# Changing a minibinder against a DUF2911 protein

The target is a DUF2911 domain-containing protein from Bacteroidota, possibly a single domain of it.

Target sequence: MKIFKILFFFTLITLIGCNTKSPRQQASGKIEGVAITVDYGAPSVKGRTVWGGLEPYDKVWRAGANENTTISFDKNVTINGQPLPAGKYGFFIIPKEHGDWIVIFNKKNDEWGAFSYKQEEDALRVTLTPQFTTDVQEQLKYTVAENSIGFAWEKVRLNILVKKQ

Starting binder sequence: SAEDEAVEIIAEMMKDGDIDKDKIEELLKEAYGVDEVDEDKVEIMVSILKKAVNNGKEYTKDDIRYIMIQMMI

Backbone model:
Amino acid sequence: MKIFKILFFFTLITLIGCNTKSPRQQASGKIEGVAITVDYGAPSVKGRTVWGGLEPYDKVWRAGANENTTISFDKNVTINGQPLPAGKYGFFIIPKEHGDWIVIFNKKNDEWGAFSYKQEEDALRVTLTPQFTTDVQEQLKYTVAENSIGFAWEKVRLNILVKKQ
Amino acid sequence: SAEDEAVEIIAEMMKDGDIDKDKIEELLKEAYGVDEVDEDKVEIMVSILKKAVNNGKEYTKDDIRYIMIQMMI
Repeated sequence: MKIFKILFFFTLITLIGCNTKSPRQQASGKIEGVAITVDYGAPSVKGRTVWGGLEPYDKVWRAGANENTTISFDKNVTINGQPLPAGKYGFFIIPKEHGDWIVIFNKKNDEWGAFSYKQEEDALRVTLTPQFTTDVQEQLKYTVAENSIGFAWEKVRLNILVKKQ
Repeated sequence: SAEDEAVEIIAEMMKDGDIDKDKIEELLKEAYGVDEVDEDKVEIMVSILKKAVNNGKEYTKDDIRYIMIQMMI
């Protein structure tokens, strides 16, 4: 028992000391026959203040961690009623302390973070009403549901309505 | 705070135009109380800072702090 506890503590200390990267995740599915793939880094809250802390309000955020979040569509779609051609886009969010949030589909999709983001490369901007939950989504998660792409991190939920064009 | 001190030192590096990779790594470790930082992230941070210096782009201290935080996610 005592030797087993010592080995357990040693392993735990080693894992804590090597905490470096958010894992890469993928969500995929079909909406009205359109194949959709979300590829993203999935950060965790880890007891930190996310909105207004890790991710400031009013600042373009890569909507994930590390390398760009990408969303691809194999056919033309509408996003909350606005047209978006088939393609692979860099996906960004502007968090707002009050009111609707902005989601961005950008033609540049292969950079690290949002430090090289340029608005002139936007294919589409959509405003969304965030939902706030009492439960915490500890690790950022995208889902491809029947009619929407879902985003969840911390207490924020976004629902991006997608239709085939 | 160690984060505030790191921000000040990095701002001075950018003014001098001399971005020191080993110092950046040391500052991140001190600011966030970690034994190691991902070397690829240190190189990414150095690249971001060097591009700003080379292009005459001025980052505020809040911008520098945000860059540092993003290396820890």

No experiment stands behind these structures or binding outcomes; all are computed predictions.

## E36K and I48S

Do E36K and I48S increase binding, decrease it or leave it unchanged? Predicted binding decreases sharply. Binder Ile48 in helix 3 rests against target Phe115, while loop residue Glu36 has no lasting contact. The candidate cannot be placed reliably, so lost hydrophobic contact is only a possible cause. The starting binder remains the best design so far.

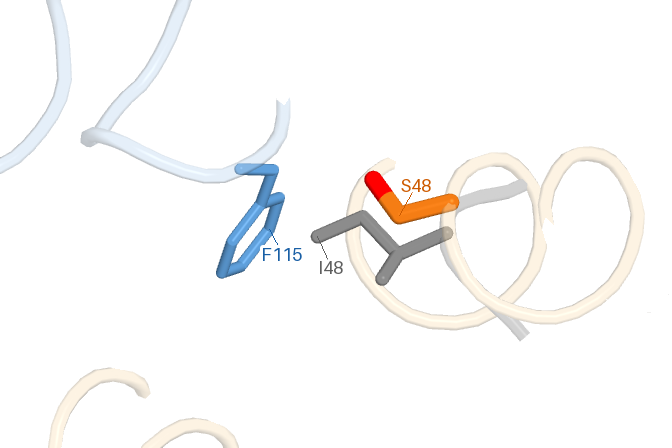
I48S beside target Phe115, with the old side chain gray, the new one orange and target residues blue. Dashes in these pictures mark polar contacts in a single prediction; the discussion ignores those that don't recur across predictions.

## M45L and K51N

Would you expect M45L and K51N to destabilise the complex? Yes, it is likely destabilised. Neither helix 3 position keeps hold of the target before or after, so the contacts do not explain the loss.

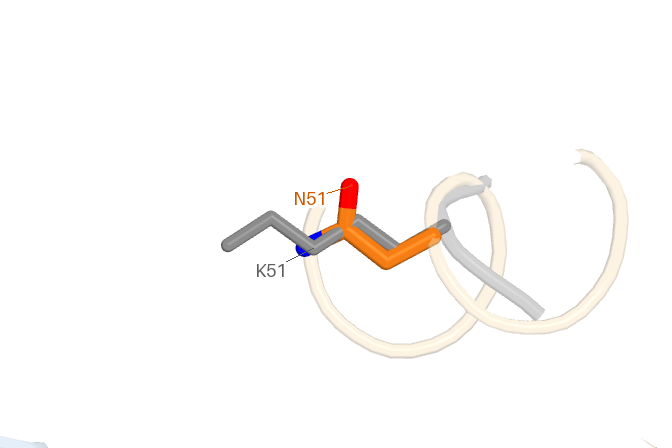
K51N, with no target residue near enough to draw.

## K41N and Y66S

Could you tell whether K41N and Y66S improve affinity? No, predicted affinity drops steeply. Binder Tyr66 in helix 4 hydrogen-bonds to target Glu55 and lies against Pro56, Lys59 and Phe115. Serine loses all of this, probably because it is too short, and new backbone hydrogen bonds elsewhere do not compensate. Binder position 41 only grazes the target with either side chain.

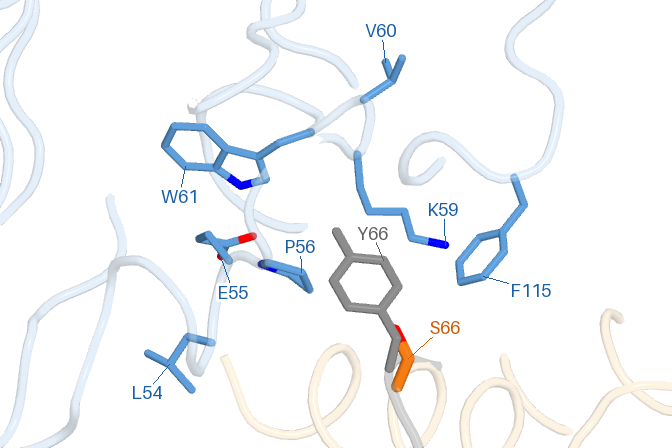
Y66S among target Glu55, Pro56, Lys59 and Phe115.

## Y66Q and Q70V

How would you classify the effect of Y66Q and Q70V on binding? It is a large predicted decrease, with no dependable binding arrangement. Besides the binder's Tyr66 ring, the pair removes Gln70, which hydrogen-bonds to target Glu55, Arg62 and the Leu54 backbone while touching Trp112 and Phe115. Valine's side chain cannot form such bonds.

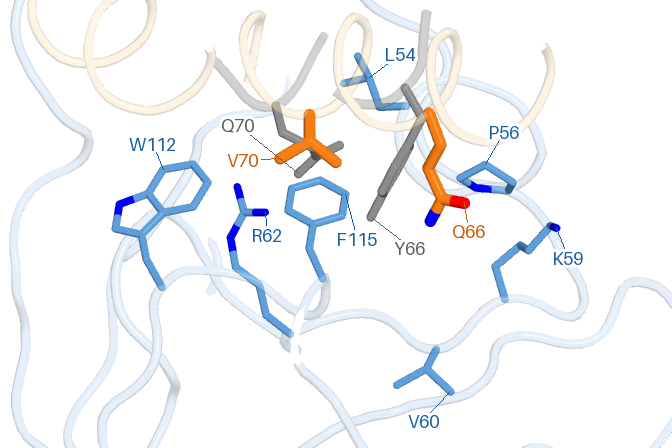
Q70V and Y66Q near target Leu54, Pro56, Arg62, Trp112 and Phe115.

## Y59W and I67A

Are Y59W and I67A likely to destabilise the complex? No, it is predicted to be stabilised. Binder loop residue Tyr59 has no regular contact, but tryptophan reaches target Phe115. Binder Ala67 still touches that ring, as isoleucine did, and Gln70 now leans on target Arg62. The smaller residue may make room for the larger, though neither is tested alone. This becomes the best design so far.

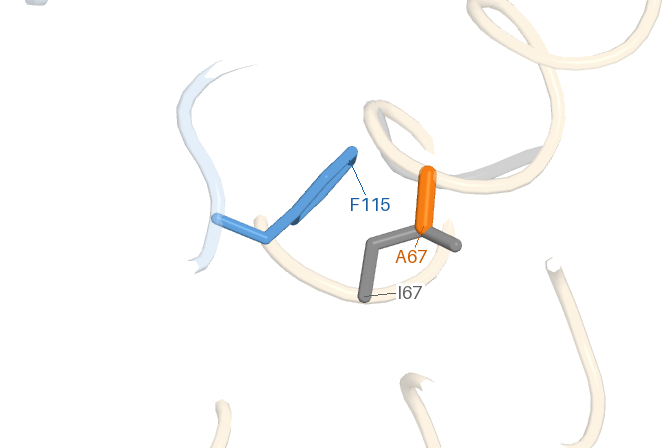
I67A beside target Phe115.

## Q70A and M72E

Can you say whether Q70A and M72E improve affinity? No, computed affinity falls greatly, and the binder shifts. Binder Ala70 keeps target Phe115 and bonds to Arg62 through its backbone, but loses glutamine's side-chain hydrogen bonds and its contact with Trp112. Binder Glu72 loses methionine's backbone bond to target Arg48. Either loss could loosen helix 4.

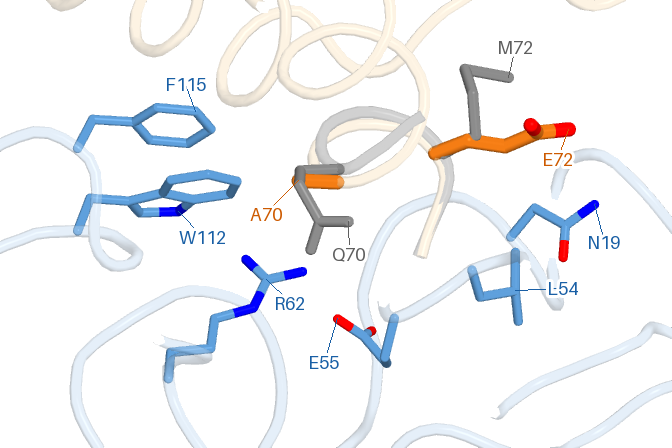
Q70A and M72E near target Asn19, Leu54, Arg62, Trp112 and Phe115.

## I44L and A67R

Does binding rise, fall or hold with I44L and A67R? It is predicted to fall sharply. Binder Ile44 meets target Trp112, and Ala67 meets Phe115. Leucine alters the shape at one ring, and a long, charged arginine may crowd the other, but the model finds no trustworthy placement to show this.

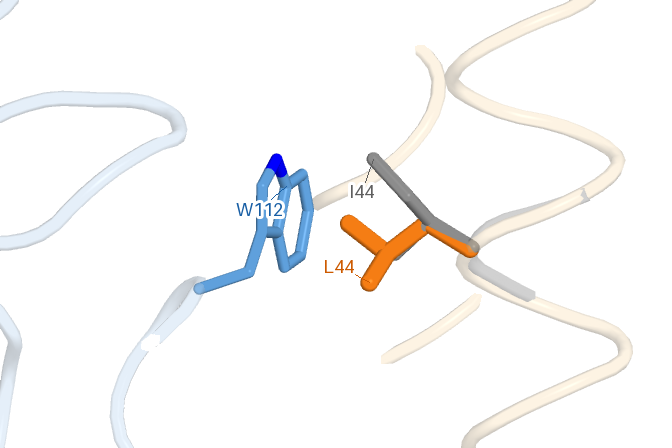
I44L beside target Trp112, with the candidate laid onto the earlier design's pose.

## Y66Q and M72F

Should we expect Y66Q and M72F to destabilise the complex? Yes, it is likely destabilised. Binder Gln66 retains only target Pro56 from tyrosine's contacts, and Gln70 loses hydrogen bonds to target Arg62 and the Leu54 backbone. Binder Phe72 preserves the backbone bond to target Arg48. New salt bridges to target Glu111 and Lys59 apparently cannot make up the difference.

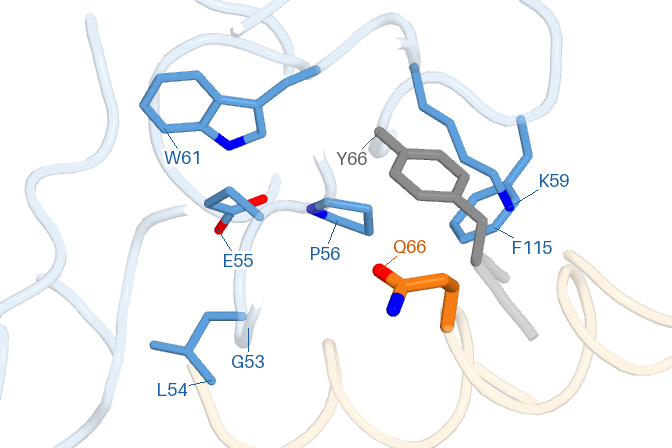
Y66Q among target Glu55, Pro56, Lys59 and Phe115.

## K41L and I69L

Would you say K41L and I69L improve affinity? No, predicted affinity is about steady. Binder Leu41 in helix 3 keeps lysine's contact with target Trp112 and adds Lys21. Meanwhile, binder Leu69 only brushes target Leu54, where isoleucine sat firmly, and Tyr66 loses its bond to target Glu55. Gains and losses may cancel, and neither change is kept.

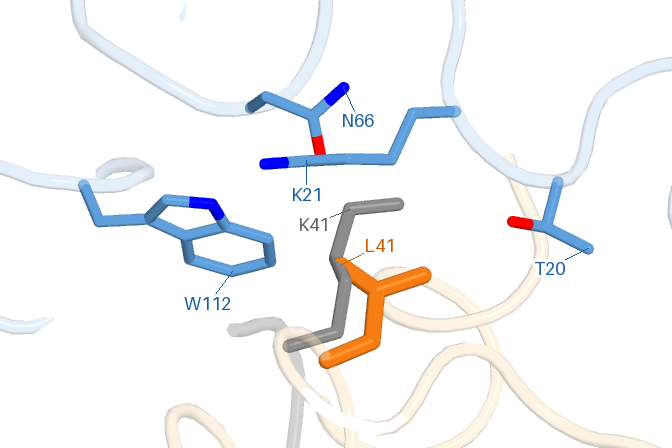
K41L near target Lys21, Asn66 and Trp112.

## K41L and M71I

Is binding increased, decreased or unchanged by K41L and M71I? It is predicted to increase. Binder Leu41 trades target Trp112 for Lys21, whose hydrocarbon stem can suit leucine, and Ile71 takes over methionine's contact with Trp112. The binder's Gln70 and Ile73 gain backbone bonds to target Arg62 and Arg48 respectively, and Ile73 reaches Ala65.

The binder's end seems better seated, although its Tyr66 loses the bond to target Glu55. Both changes carry forward into the best design so far.

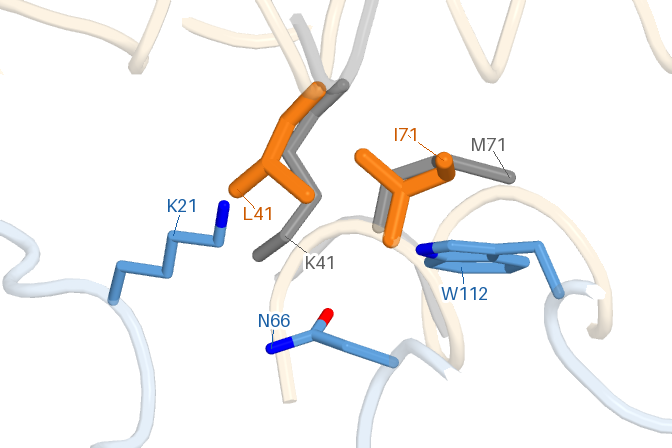
K41L and M71I near target Lys21, Asn66 and Trp112.

## E36D and I73S

Do you expect E36D and I73S to destabilise the complex? Yes, the model suggests severely. The binder's terminal Ile73 nestles against target Pro43, Leu54 and Ala65, with a backbone bond to Arg48. Serine swaps all that for a hydrogen bond to Arg62, probably leaving a hydrophobic patch uncovered. Binder position 36 just skims target Asn19 either way.

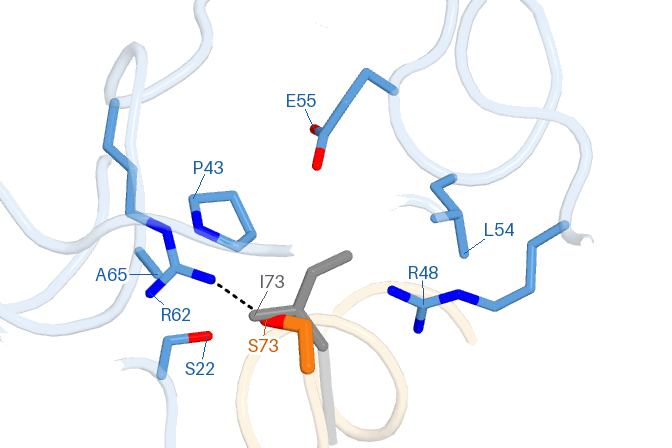
I73S among target Pro43, Arg48, Leu54, Arg62 and Ala65.

## L41S and I48E

Might L41S and I48E improve affinity? No, predicted affinity drops a long way. Binder Ser41 lets go of target Lys21, and Glu48 keeps Phe115 but loses Trp112. Binder Tyr66 and Gln70 also leave Phe115. A charged group probably suits this aromatic surface poorly, though the smaller residue at 41 may contribute.

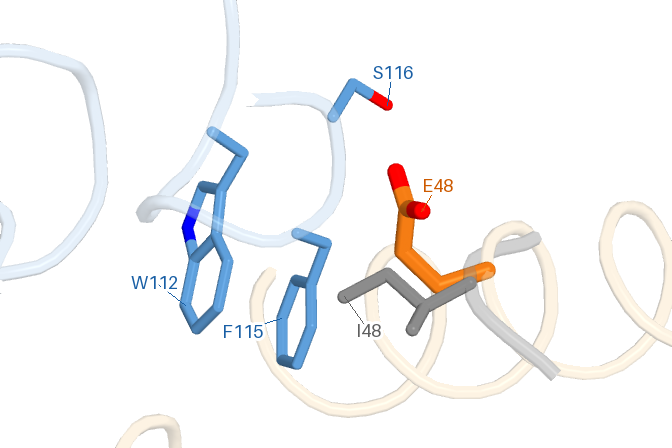
I48E near target Trp112, Phe115 and Ser116.

## L41I and I71Y

Which way do L41I and I71Y move binding? They bring a large predicted decrease, and the binder's position becomes uncertain. Binder Leu41 lies against target Lys21, and Ile71 against Trp112. Isoleucine branches closer to the backbone than leucine, and tyrosine is much bulkier than isoleucine, so either might fit badly.

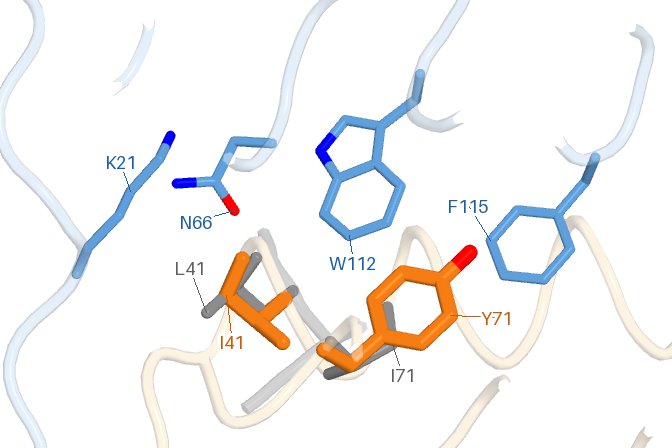
L41I and I71Y near target Lys21, Asn66, Trp112 and Phe115.

## D38H and I48N

Would D38H and I48N destabilise the complex? Yes, it is likely much less stable. Binder loop residue His38 meets target Lys21 more fully than aspartate did, but Asn48 scarcely reaches Trp112 and Phe115, and binder Ile73 loses its bond to target Arg48. Every polar replacement of binder Ile48 has accompanied a large loss, suggesting those rings need a hydrophobic partner.

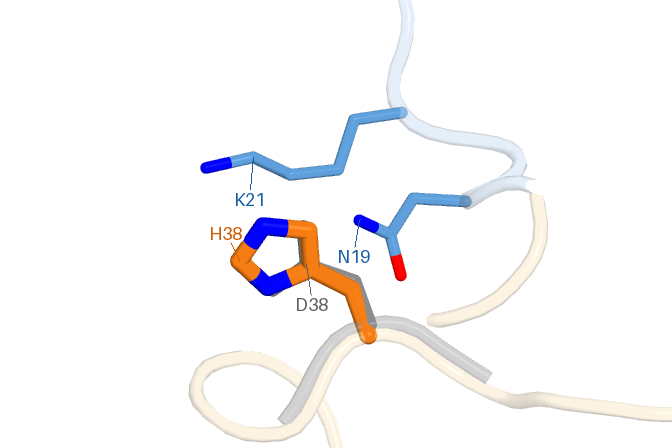
D38H near target Asn19 and Lys21.

## M72L and I73P

Can you judge whether M72L and I73P improve affinity? No, modelled affinity plunges. Binder Leu72 gives up methionine's contact with target Asn19 and only grazes Arg48. Binder Pro73 keeps the backbone bond to Arg48 but loses target Pro43, Leu54 and Ala65, which suggests that bond alone is not enough.

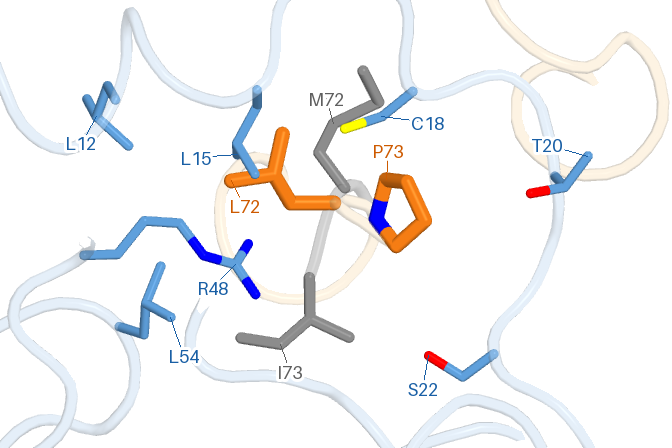
I73P and M72L near target Cys18, Ser22, Arg48 and Leu54.

## E36D and Y66F

Do E36D and Y66F raise binding, lower it or leave it alone? They are predicted to lower it. Binder Phe66 touches target Pro56, Lys59 and Phe115 just as tyrosine does, and position 36 still skims target Asn19. Tyrosine's bond to target Glu55 is already absent from the best design so far, so the contacts offer no explanation.

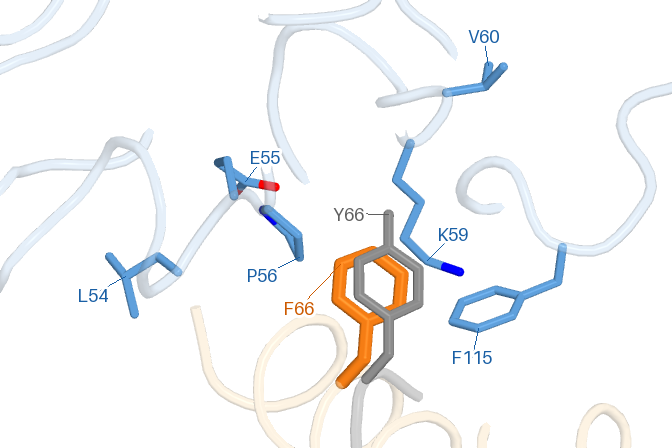
Y66F among target Glu55, Pro56, Lys59 and Phe115.

## V34I and M72F

Do you think V34I and M72F destabilise the complex? Yes, a large loss of stability is predicted. Binder loop residue 34 moves from target Gly17 and Asn19 to Ile16, and Phe72 exchanges Asn19 for a backbone bond to Arg48. Leaving Asn19 may cost more than new polar links to target Glu111 and Glu55 return.

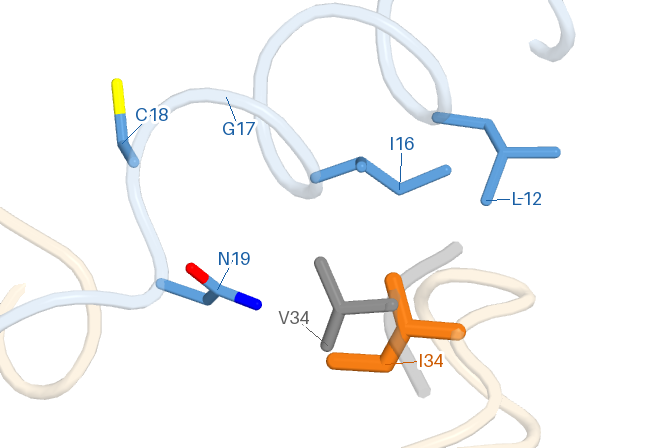
V34I near target Ile16, Gly17 and Asn19.

## D38Y and I71Q

Could D38Y and I71Q improve affinity? No, predicted affinity drops heavily, despite new salt bridges. Binder Tyr38 settles against target Thr20 and Lys21, where aspartate hardly reached. Binder Gln71 still meets target Trp112, but its polar amide may suit the ring less than isoleucine does. Binder Ile73 also loses target Arg48 and Ala65.

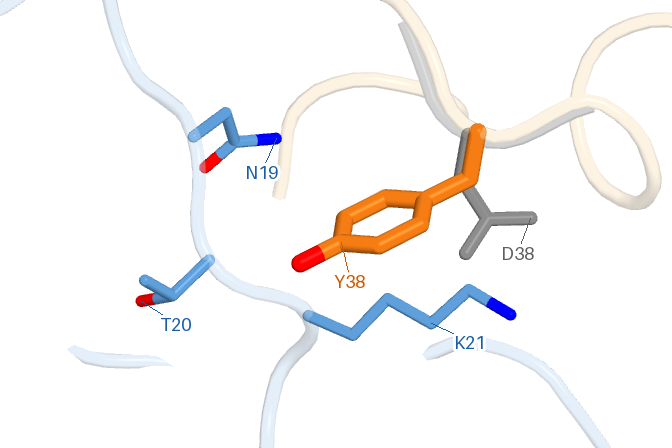
D38Y near target Asn19, Thr20 and Lys21.

## Y66F and I69Y

How would you class the effect of Y66F and I69Y on binding? It is a predicted decrease. Binder Phe66 preserves tyrosine's contacts, while Tyr69 keeps target Leu54 and adds Gly53, so the contacts leave this unexplained. Both Y66F candidates fare worse, hinting that the hydroxyl matters, though neither isolates it.

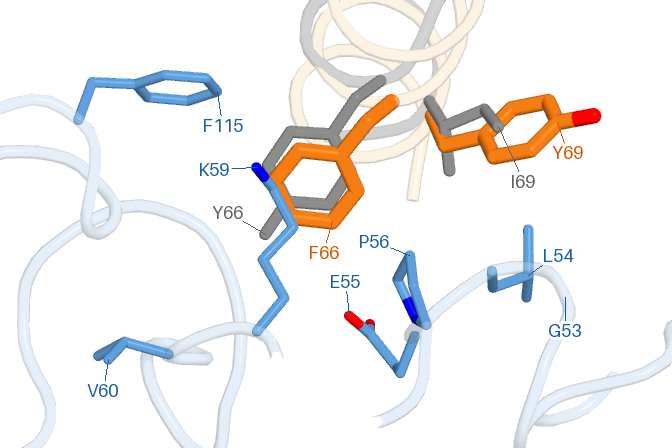
Y66F and I69Y near target Gly53, Leu54, Pro56, Lys59 and Phe115.

## What this target wants

The best design overall carries K41L, Y59W, I67A and M71I, and is predicted to bind far better than the starting binder.

Final binder sequence: SAEDEAVEIIAEMMKDGDIDKDKIEELLKEAYGVDEVDEDLVEIMVSILKKAVNNGKEWTKDDIRYAMIQIMI

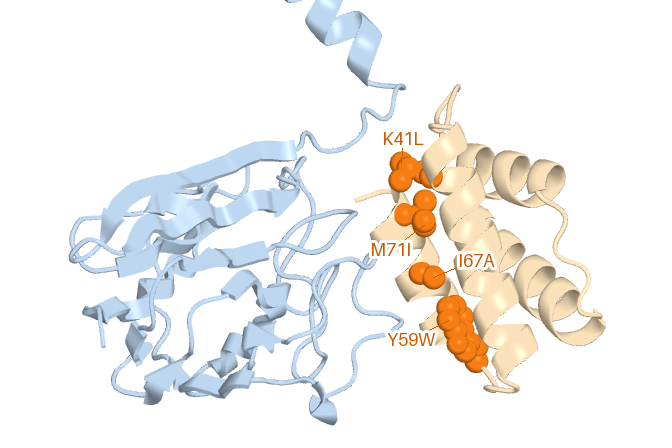
The whole final complex, with the target pale blue, the binder pale orange and side chains that differ from the start as orange spheres.

Because the changes come in pairs, preferences at single positions are inferences. The predictions favor hydrophobic cover for the target's two exposed rings: binder Ile44, Ile48 and Ile71 at Trp112, and Ile48, Trp59, Tyr66 and a small Ala67 at Phe115.

They also favor glutamine at binder position 70, bonding to target Glu55, Arg62 and the Leu54 backbone. Binder Ile69 and Ile73 cover target Leu54, with Ile73 extending to Pro43 and Ala65. At the edge, binder Leu41 meets target Lys21, while Val34 and Met72 meet Asn19.

The predictions disfavor polar residues at binder positions 48, 71 and 73, proline at 73, tyrosine at 71, arginine at 67, and replacing Tyr66, Gln70 or Met72. Extra salt bridges at the rim do not rescue candidates that disturb these central contacts.